# Designing a minibinder against an Anaerococcus phosphoenolpyruvate–glycerone phosphotransferase

The binder covers a mostly helical surface of phosphoenolpyruvate–glycerone phosphotransferase from Anaerococcus, where methionines and a phenylalanine lie among acidic side chains. It is a 74-residue minibinder that meets this surface with two helices.

The target sequence, possibly one domain of the enzyme: MINILIASHSHKLAEGLTELVGQMAGGVNIEYSGGTEDGELGSNFEEINEKMTRLAEDGLVVFFDLGSSMMNCETAYEMLDDDLKEKVVLAGSPLVESSVQIGVSIDENTELDDIKNMISKYDLNKLDQ

The starting binder: SNEENLTGAERARLEELRRKRNPIQRRYVKLNAQLRDAKKAGASGAIIRRLRSQIDEAEGLIMDYQAMIRRVLQ

The two are predicted to dock like this:
Amino acid sequence: MINILIASHSHKLAEGLTELVGQMAGGVNIEYSGGTEDGELGSNFEEINEKMTRLAEDGLVVFFDLGSSMMNCETAYEMLDDDLKEKVVLAGSPLVESSVQIGVSIDENTELDDIKNMISKYDLNKLDQ
Amino acid sequence: SNEENLTGAERARLEELRRKRNPIQRRYVKLNAQLRDAKKAGASGAIIRRLRSQIDEAEGLIMDYQAMIRRVLQ
């Protein structure tokens, strides 16, 4: 079953969103990375890389905010072996809305192409609707 | 994936971008470890600010390389 990684600059935001998605998407394996090792705002590349590599084995979707979290997720993804890259989807969609909506849709039959299709339907600028 | 569809020139460009990005990524990881260790040791604010500035510079360069890599792969 596809796993979830939530990456943010804020430990509290990553942890809180993971709890929300986990309660709504029961049975999905969700991990997070947020803040520096000392709990300040920022991103921890080594943590993202370790979790992405390990969680990719069963299929992984990664949700992230902007800045160094996006950079570290993209860099970790780009540096994966080709066979693992095929098992990972980076979700550039709105972090909160898409992680919740996609997270509740995941079951044992969900494929990464289904995830890609759901991501493609998001509009990043709600005021243009 | 988009790598499968690259021309020879596009593949050469991608490999050049990765070759230039990789040492900066290794430096970024090392700088973050140095910042962590400096904080544990109670280092001065000047040392902390210098390390943060070097990390910010590395992040900017890595973001630029990732954007160029993304354009090649599109």
């Amino acid at each position: 079953m596809i796993n979830i990684l939530i990456a943010s600059h804020s430990h509290k935001l990553a942890e809180g969103l993971t709890e929300l998605v986990g309660q709504m998407a029961g049975g999905v394996n969700i991990e997070y990375s947020g803040g520096t090792e000392d709990g300040e705002l920022g991103s921890n590349f080594e943590e993202i890389n370790e979790k992405m590599t390990r969680l990719a084995e069963d299929g992984l979707v990664v949700f992230f905010d902007l800045g160094s979290s996006m950079m570290n997720c993209e860099t970790a993804y780009e540096m994966l072996d080709d066979d693992l890259k095929e098992k990972v989807v980076l979700a550039g969609s709105p972090l909160v809305e898409s992680s919740v909506q996609i997270g509740v849709s995941i079951d044992e039959n969900t494929e990464l192409d289904d995830i890609k299709n759901m991501i493609s339907k998001y509009d990043l600028n709600k005021l243009d609707q | 994936s988009n790598e499968e569809n690259l021309t020879g020139a596009e593949r050469a460009r991608l490999e050049e971008l990765r070759r230039k990005r990789n040492p900066i990524q290794r430096r970024y990881v090392k700088l973050n470890a140095q910042l962590r260790d400096a904080k544990k040791a109670g280092a001065s604010g000047a040392i902390i600010r210098r390390l943060r500035s070097q990390i910010d510079e590395a992040e900017g360069l890595i973001m630029d390389y990732q954007a160029m890599i993304r354009r090649v792969l599109q």

Binder helix 1 lies across the target's F45, E46, M71 and T75, while helix 2 covers G67, M71, E74 and E78. All structures and effects described here are computed predictions, untested by experiment. Each design makes one change to the working design, the best so far, which is initially the starting binder.

## R52K

R52K is predicted to be neutral. The binder's R52, on helix 2, has no stable contact with the target, and lysine only grazes the target's D38. Exchanging one positive side chain for another at the margin seems to matter little, and the change is not kept.

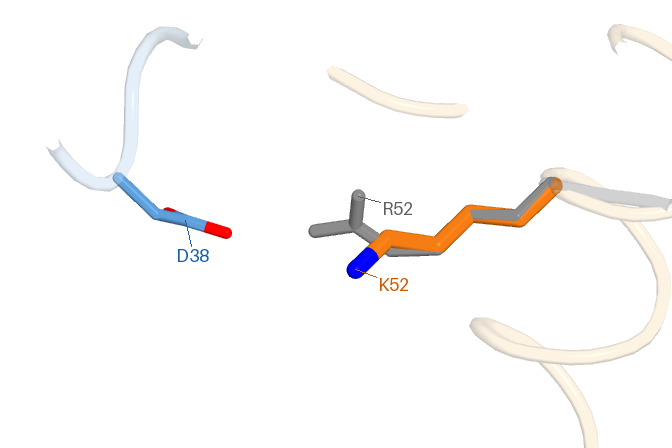
R52K beside the target's D38, with the old side chain in gray, the new one in orange and target residues in blue. These views use one predicted model apiece and draw its polar contacts as dashes; the text counts only contacts that most of the models share.

## E59D

With E59D, the design is predicted to bind much worse. The binder's E59, on helix 2, rests against the target's M71, whereas the aspartate variant cannot be placed with confidence. Aspartate keeps the charge but is one methylene shorter, so reach may matter, though the uncertain pose leaves that open. E59 stays.

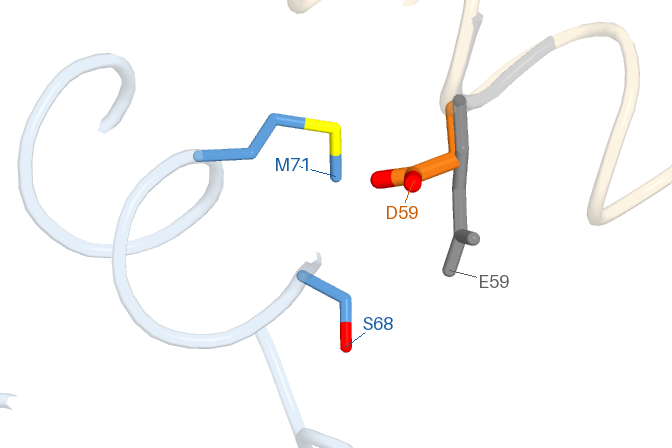
E59D laid onto the earlier pose, near the target's S68 and M71.

## R18Y

R18Y is expected to leave affinity about the same. On binder helix 1, R18 forms a salt bridge with the target's E78 but also sits near the like-charged K85. Tyrosine makes no lasting contact, and the pose shifts, letting the binder's Q25 hydrogen-bond to E78. The losses and gains may cancel, and the working design keeps R18.

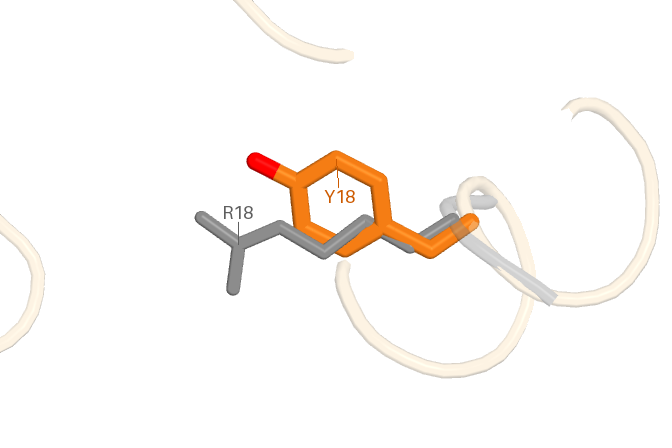
R18Y, with no target residue close enough to be drawn.

## R70L

The model finds R70L about as likely to bind as the working design. The binder's R70, on helix 2, gives up its salt bridge with the target's E74, and leucine just brushes the target's M70. In the shifted pose, the binder's Q66 hydrogen-bonds to E74 and its R26 meets M79, which may compensate. The change is set aside.

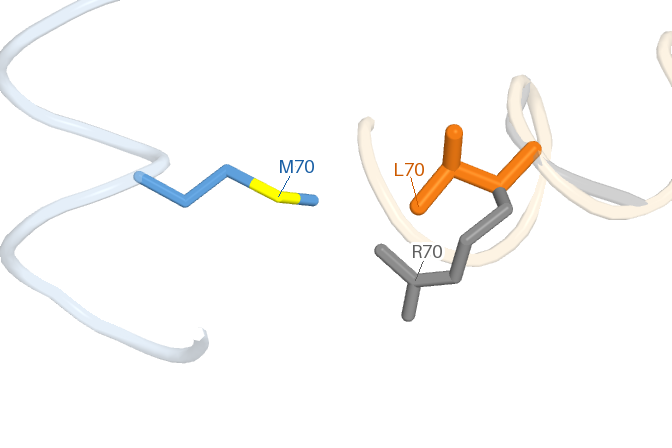
R70L next to the target's M70.

## Y28F

Y28F is predicted to be deleterious. The binder's Y28, on helix 1, lies against the target's M71 and hydrogen-bonds to N72. Phenylalanine fits against F45, M71 and T75 but has no hydroxyl to make that bond. The extra nonpolar contact apparently does not repay the loss, so tyrosine stays.

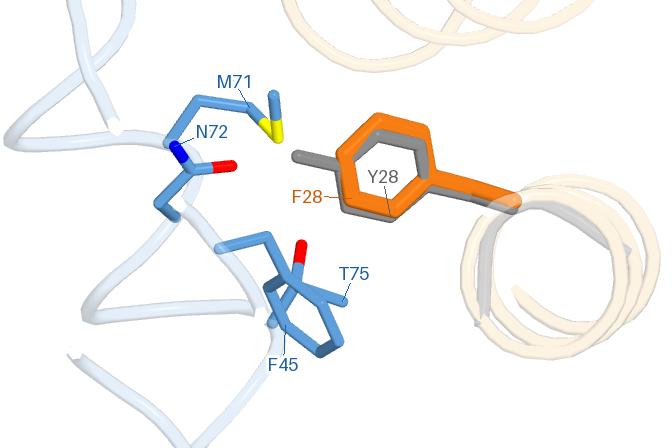
Y28F among the target's F45, M71, N72 and T75.

## R21E

R21E is expected to reduce affinity sharply. The binder's R21, on helix 1, forms a salt bridge with the target's E78, and with glutamate there the model finds no reliable pose. Reversing the charge probably turns attraction into repulsion. R21 is retained.

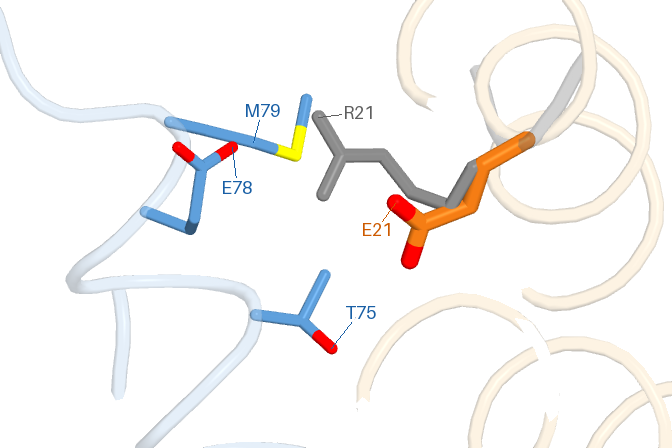
R21E laid onto the earlier pose, near the target's T75, E78 and M79.

## N32H

The N32H design is predicted to bind much better. The binder's N32, on helix 1, has no consistent target contact, while histidine settles against the target's F45 and E46. Its flat, polar ring plausibly suits a spot shared by an aromatic and an acidic residue. Elsewhere, the binder's R21 and Q25 engage E78 more closely, and R52 pairs with D38. This becomes the working design.

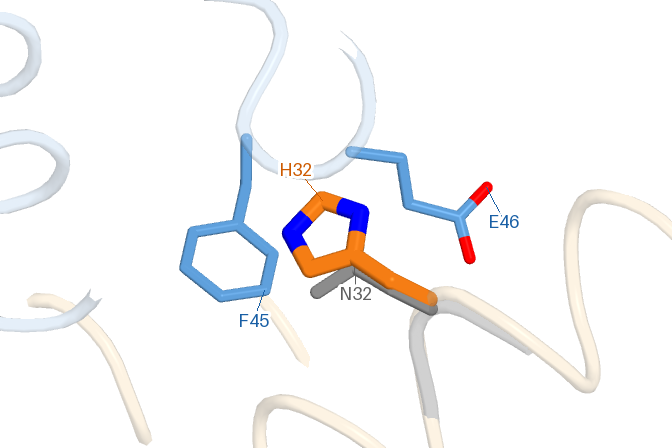
N32H beside the target's F45 and E46.

## Q66E

By the model, Q66E makes the design far less likely to bind. In the working design, Q66 on helix 2 lies against the target's M71 and E74 and hydrogen-bonds to T75, E78 and the M71 backbone. Glutamate loses these contacts and puts a negative charge near E74, so repulsion is a likely cause. The change is dropped.

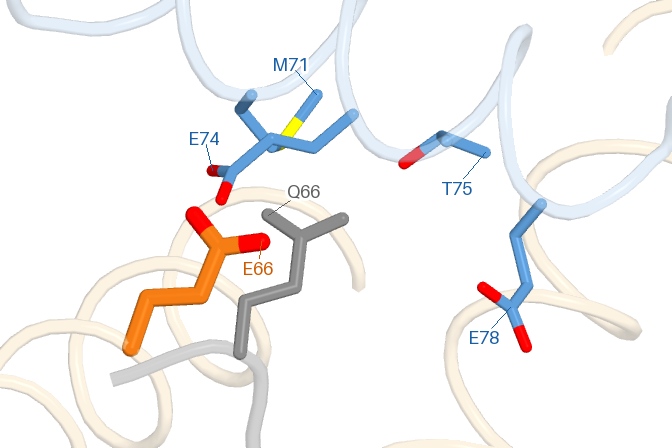
Q66E with the target's M71, E74, T75 and E78.

## Q66G

Q66G is predicted to make little difference. Glycine removes the binder's side chain and all its steady contacts, while the binder's R26 gains contact with the target's M79 and Y28 with N72. Glutamine's hydrogen bonds therefore look dispensable, which suggests that glutamate's predicted penalty comes from the added charge. The working design keeps Q66.

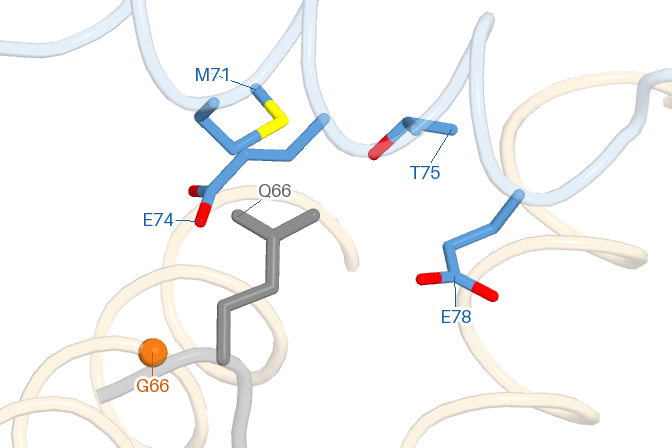
Q66G with the target's M71, E74, T75 and E78.

## Q66H

For Q66H, the model predicts much worse binding. Histidine still touches the target's M71 and E74 and hydrogen-bonds to E74, but glutamine's other bonds go, and the binder's R21 no longer lies against E78. Since glycine is tolerated, missing bonds are a poor explanation; the rigid ring may instead fit badly here. It is not adopted.

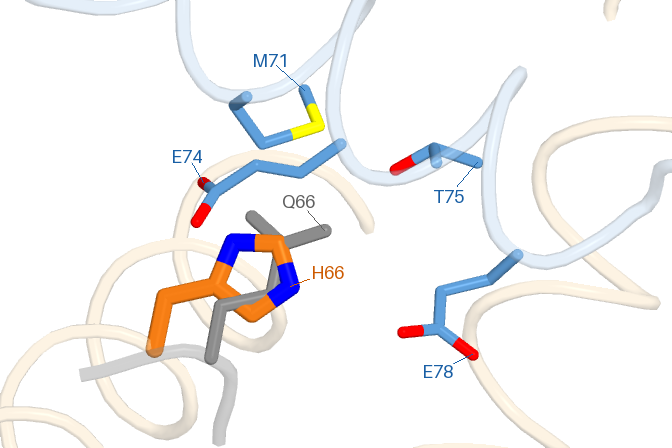
Q66H with the target's M71, E74, T75 and E78.

## R21K

R21K is expected to reduce affinity. The binder's arginine both lies along the target's E78 and pairs with its charge, whereas lysine keeps only the salt bridge. The binder's Q66 also loses its bond to the M71 backbone. Taken with R21E, this suggests that both positive charge and arginine's broad, flat tip contribute. R21 stays.

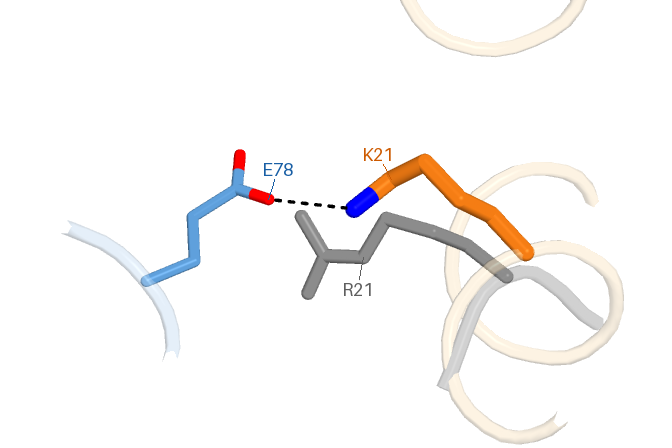
R21K facing the target's E78.

## E59K

E59K is predicted to be strongly deleterious. Lysine still reaches the target's M71 and adds S68, but on the other binder helix H32 loses contact with E46 and Q25 loses its bond to E78. The local contacts do not explain so large an effect. With aspartate also disfavored, the position may need both glutamate's length and its charge, and E59 is kept.

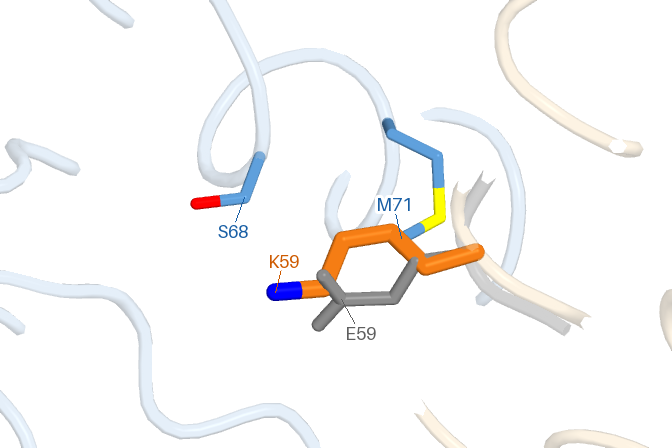
E59K near the target's S68 and M71.

## M63N

The design carrying M63N is predicted to bind worse. The binder's M63, on helix 2, covers the target's G67 and M71, while asparagine reaches only M71. Glycine leaves its backbone exposed, and a long nonpolar side chain probably fills that space better than a short amide does. Methionine remains.

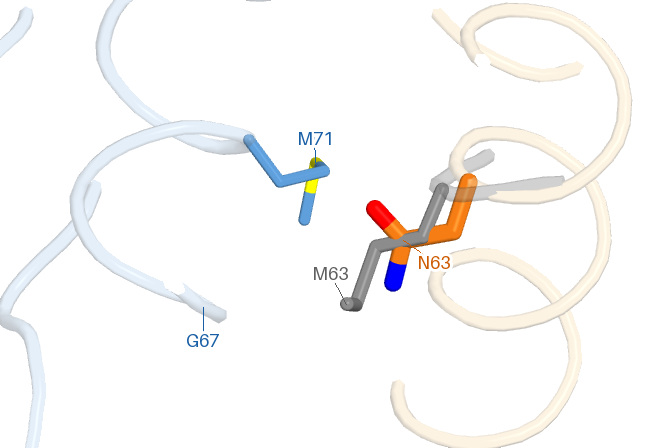
M63N beside the target's G67 and M71.

## Q25M

Q25M is expected to enhance affinity. The binder's Q25, on helix 1, touches the target's T75 and hydrogen-bonds to E78. Methionine gives up that bond but lies across T75, E78 and M79, and the binder's R26 and M63 gain contact with M79 and S68, respectively. Broader nonpolar packing seems to outweigh the lost polar contacts, including salt bridges to the target's D38. The working design now carries N32H/Q25M.

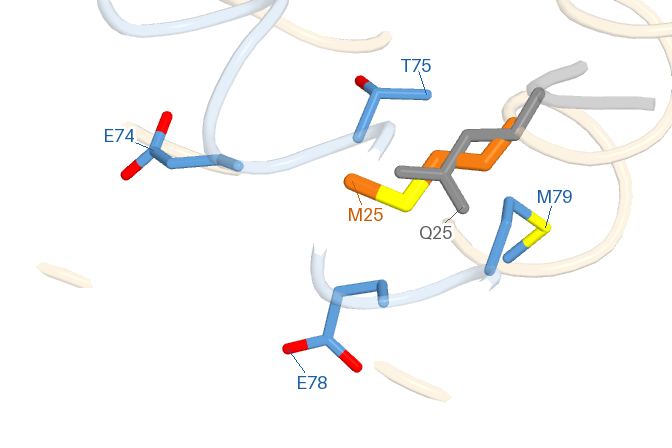
Q25M with the target's E74, T75, E78 and M79.

## I62L

With I62L, binding is much less likely, by the model. Both side chains touch the target's M71 from binder helix 2, so that contact alone does not explain the result. The binder regains salt bridges to D38 but loses its contacts from R26 to M79, M63 to S68 and Q66 to E74. Leucine's different branching may alter how the helices sit. I62 stays.

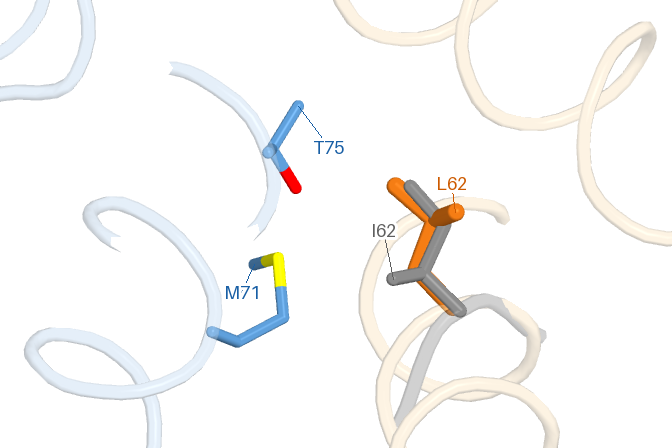
I62L near the target's M71 and T75.

## H32A

H32A is predicted to weaken binding. Alanine at this binder position still touches the target's E46 but cannot reach F45. Neither alanine nor the original asparagine makes that contact, which supports the inference that histidine helps by covering the aromatic ring. H32 is retained.

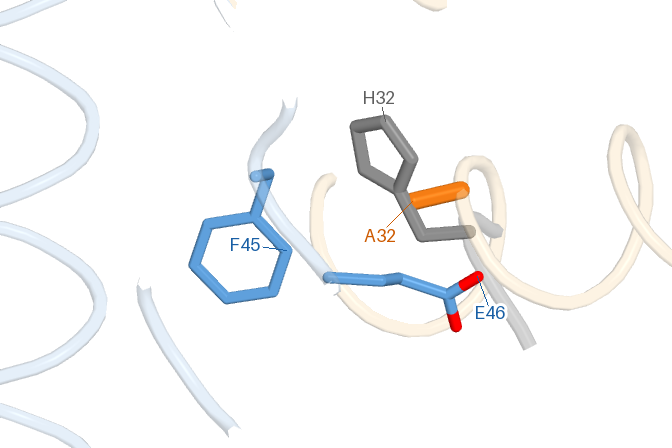
H32A beside the target's F45 and E46.

## R70K

The model rates R70K as deleterious. Lysine keeps the binder's positive charge but holds no steady contact in place of the salt bridge with the target's E74. That loss may not be the whole reason, since leucine also loses the bridge and is predicted to be neutral in the starting binder. The shifted pose or different background may account for the contrast. R70 stays.

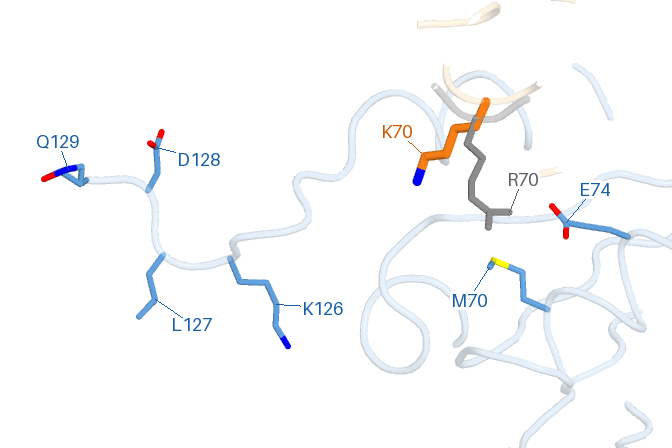
R70K with the target's M70, E74 and K126 to Q129.

## R36Y

R36Y is predicted to bind worse than the working design. The binder's R36, on helix 1, pairs with the target's E37 at the start but by now lies against E46 and forms a salt bridge with it. Tyrosine finds no stable partner, and the binder's V29 loses contact with M79. A new hydrogen bond from H32 to E46 apparently cannot replace the charge pair, so R36 is kept.

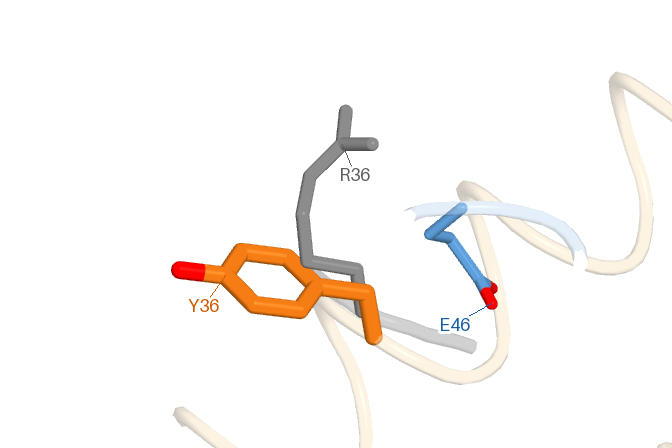
R36Y near the target's E46.

## The best design

The best design carries Q25M/N32H, both on helix 1. It is predicted to bind much better than the starting binder, and its interface is modelled with confidence.

Its sequence: SNEENLTGAERARLEELRRKRNPIMRRYVKLHAQLRDAKKAGASGAIIRRLRSQIDEAEGLIMDYQAMIRRVLQ

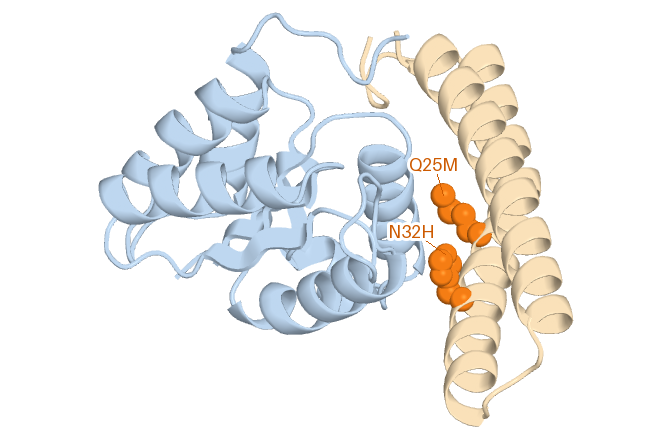
The final complex, with the target in pale blue, the binder in pale orange and the side chains that differ from the start as orange spheres.

## What this target wants from a binder

The predictions favor close cover of the target's nonpolar patches. On binder helix 1, that means methionine at 25 across T75 and M79, histidine at 32 against F45 and E46, and tyrosine at 28, whose ring meets F45 and M71 while its hydroxyl reaches N72. On helix 2, the binder's E59, I62 and M63 surround the target's M71. Fit there appears exacting, since even aspartate at 59 or leucine at 62 brings a large predicted loss.

Around these patches, the model favors arginine at binder positions 21 and 36, facing the target's E78 and E46, and prefers arginine to lysine at 70, facing E74. Binder positions 18 and 52 tolerate the changes tried, and salt bridges to the target's D38 are a poor guide to the outcome.

The predictions argue against acidic side chains at binder positions 21 and 66, lysine at 21 or 59, and shorter side chains at 32 and 63. Position 66 accepts glutamine or glycine but not histidine, suggesting that an ill-fitting side chain there costs more than having none.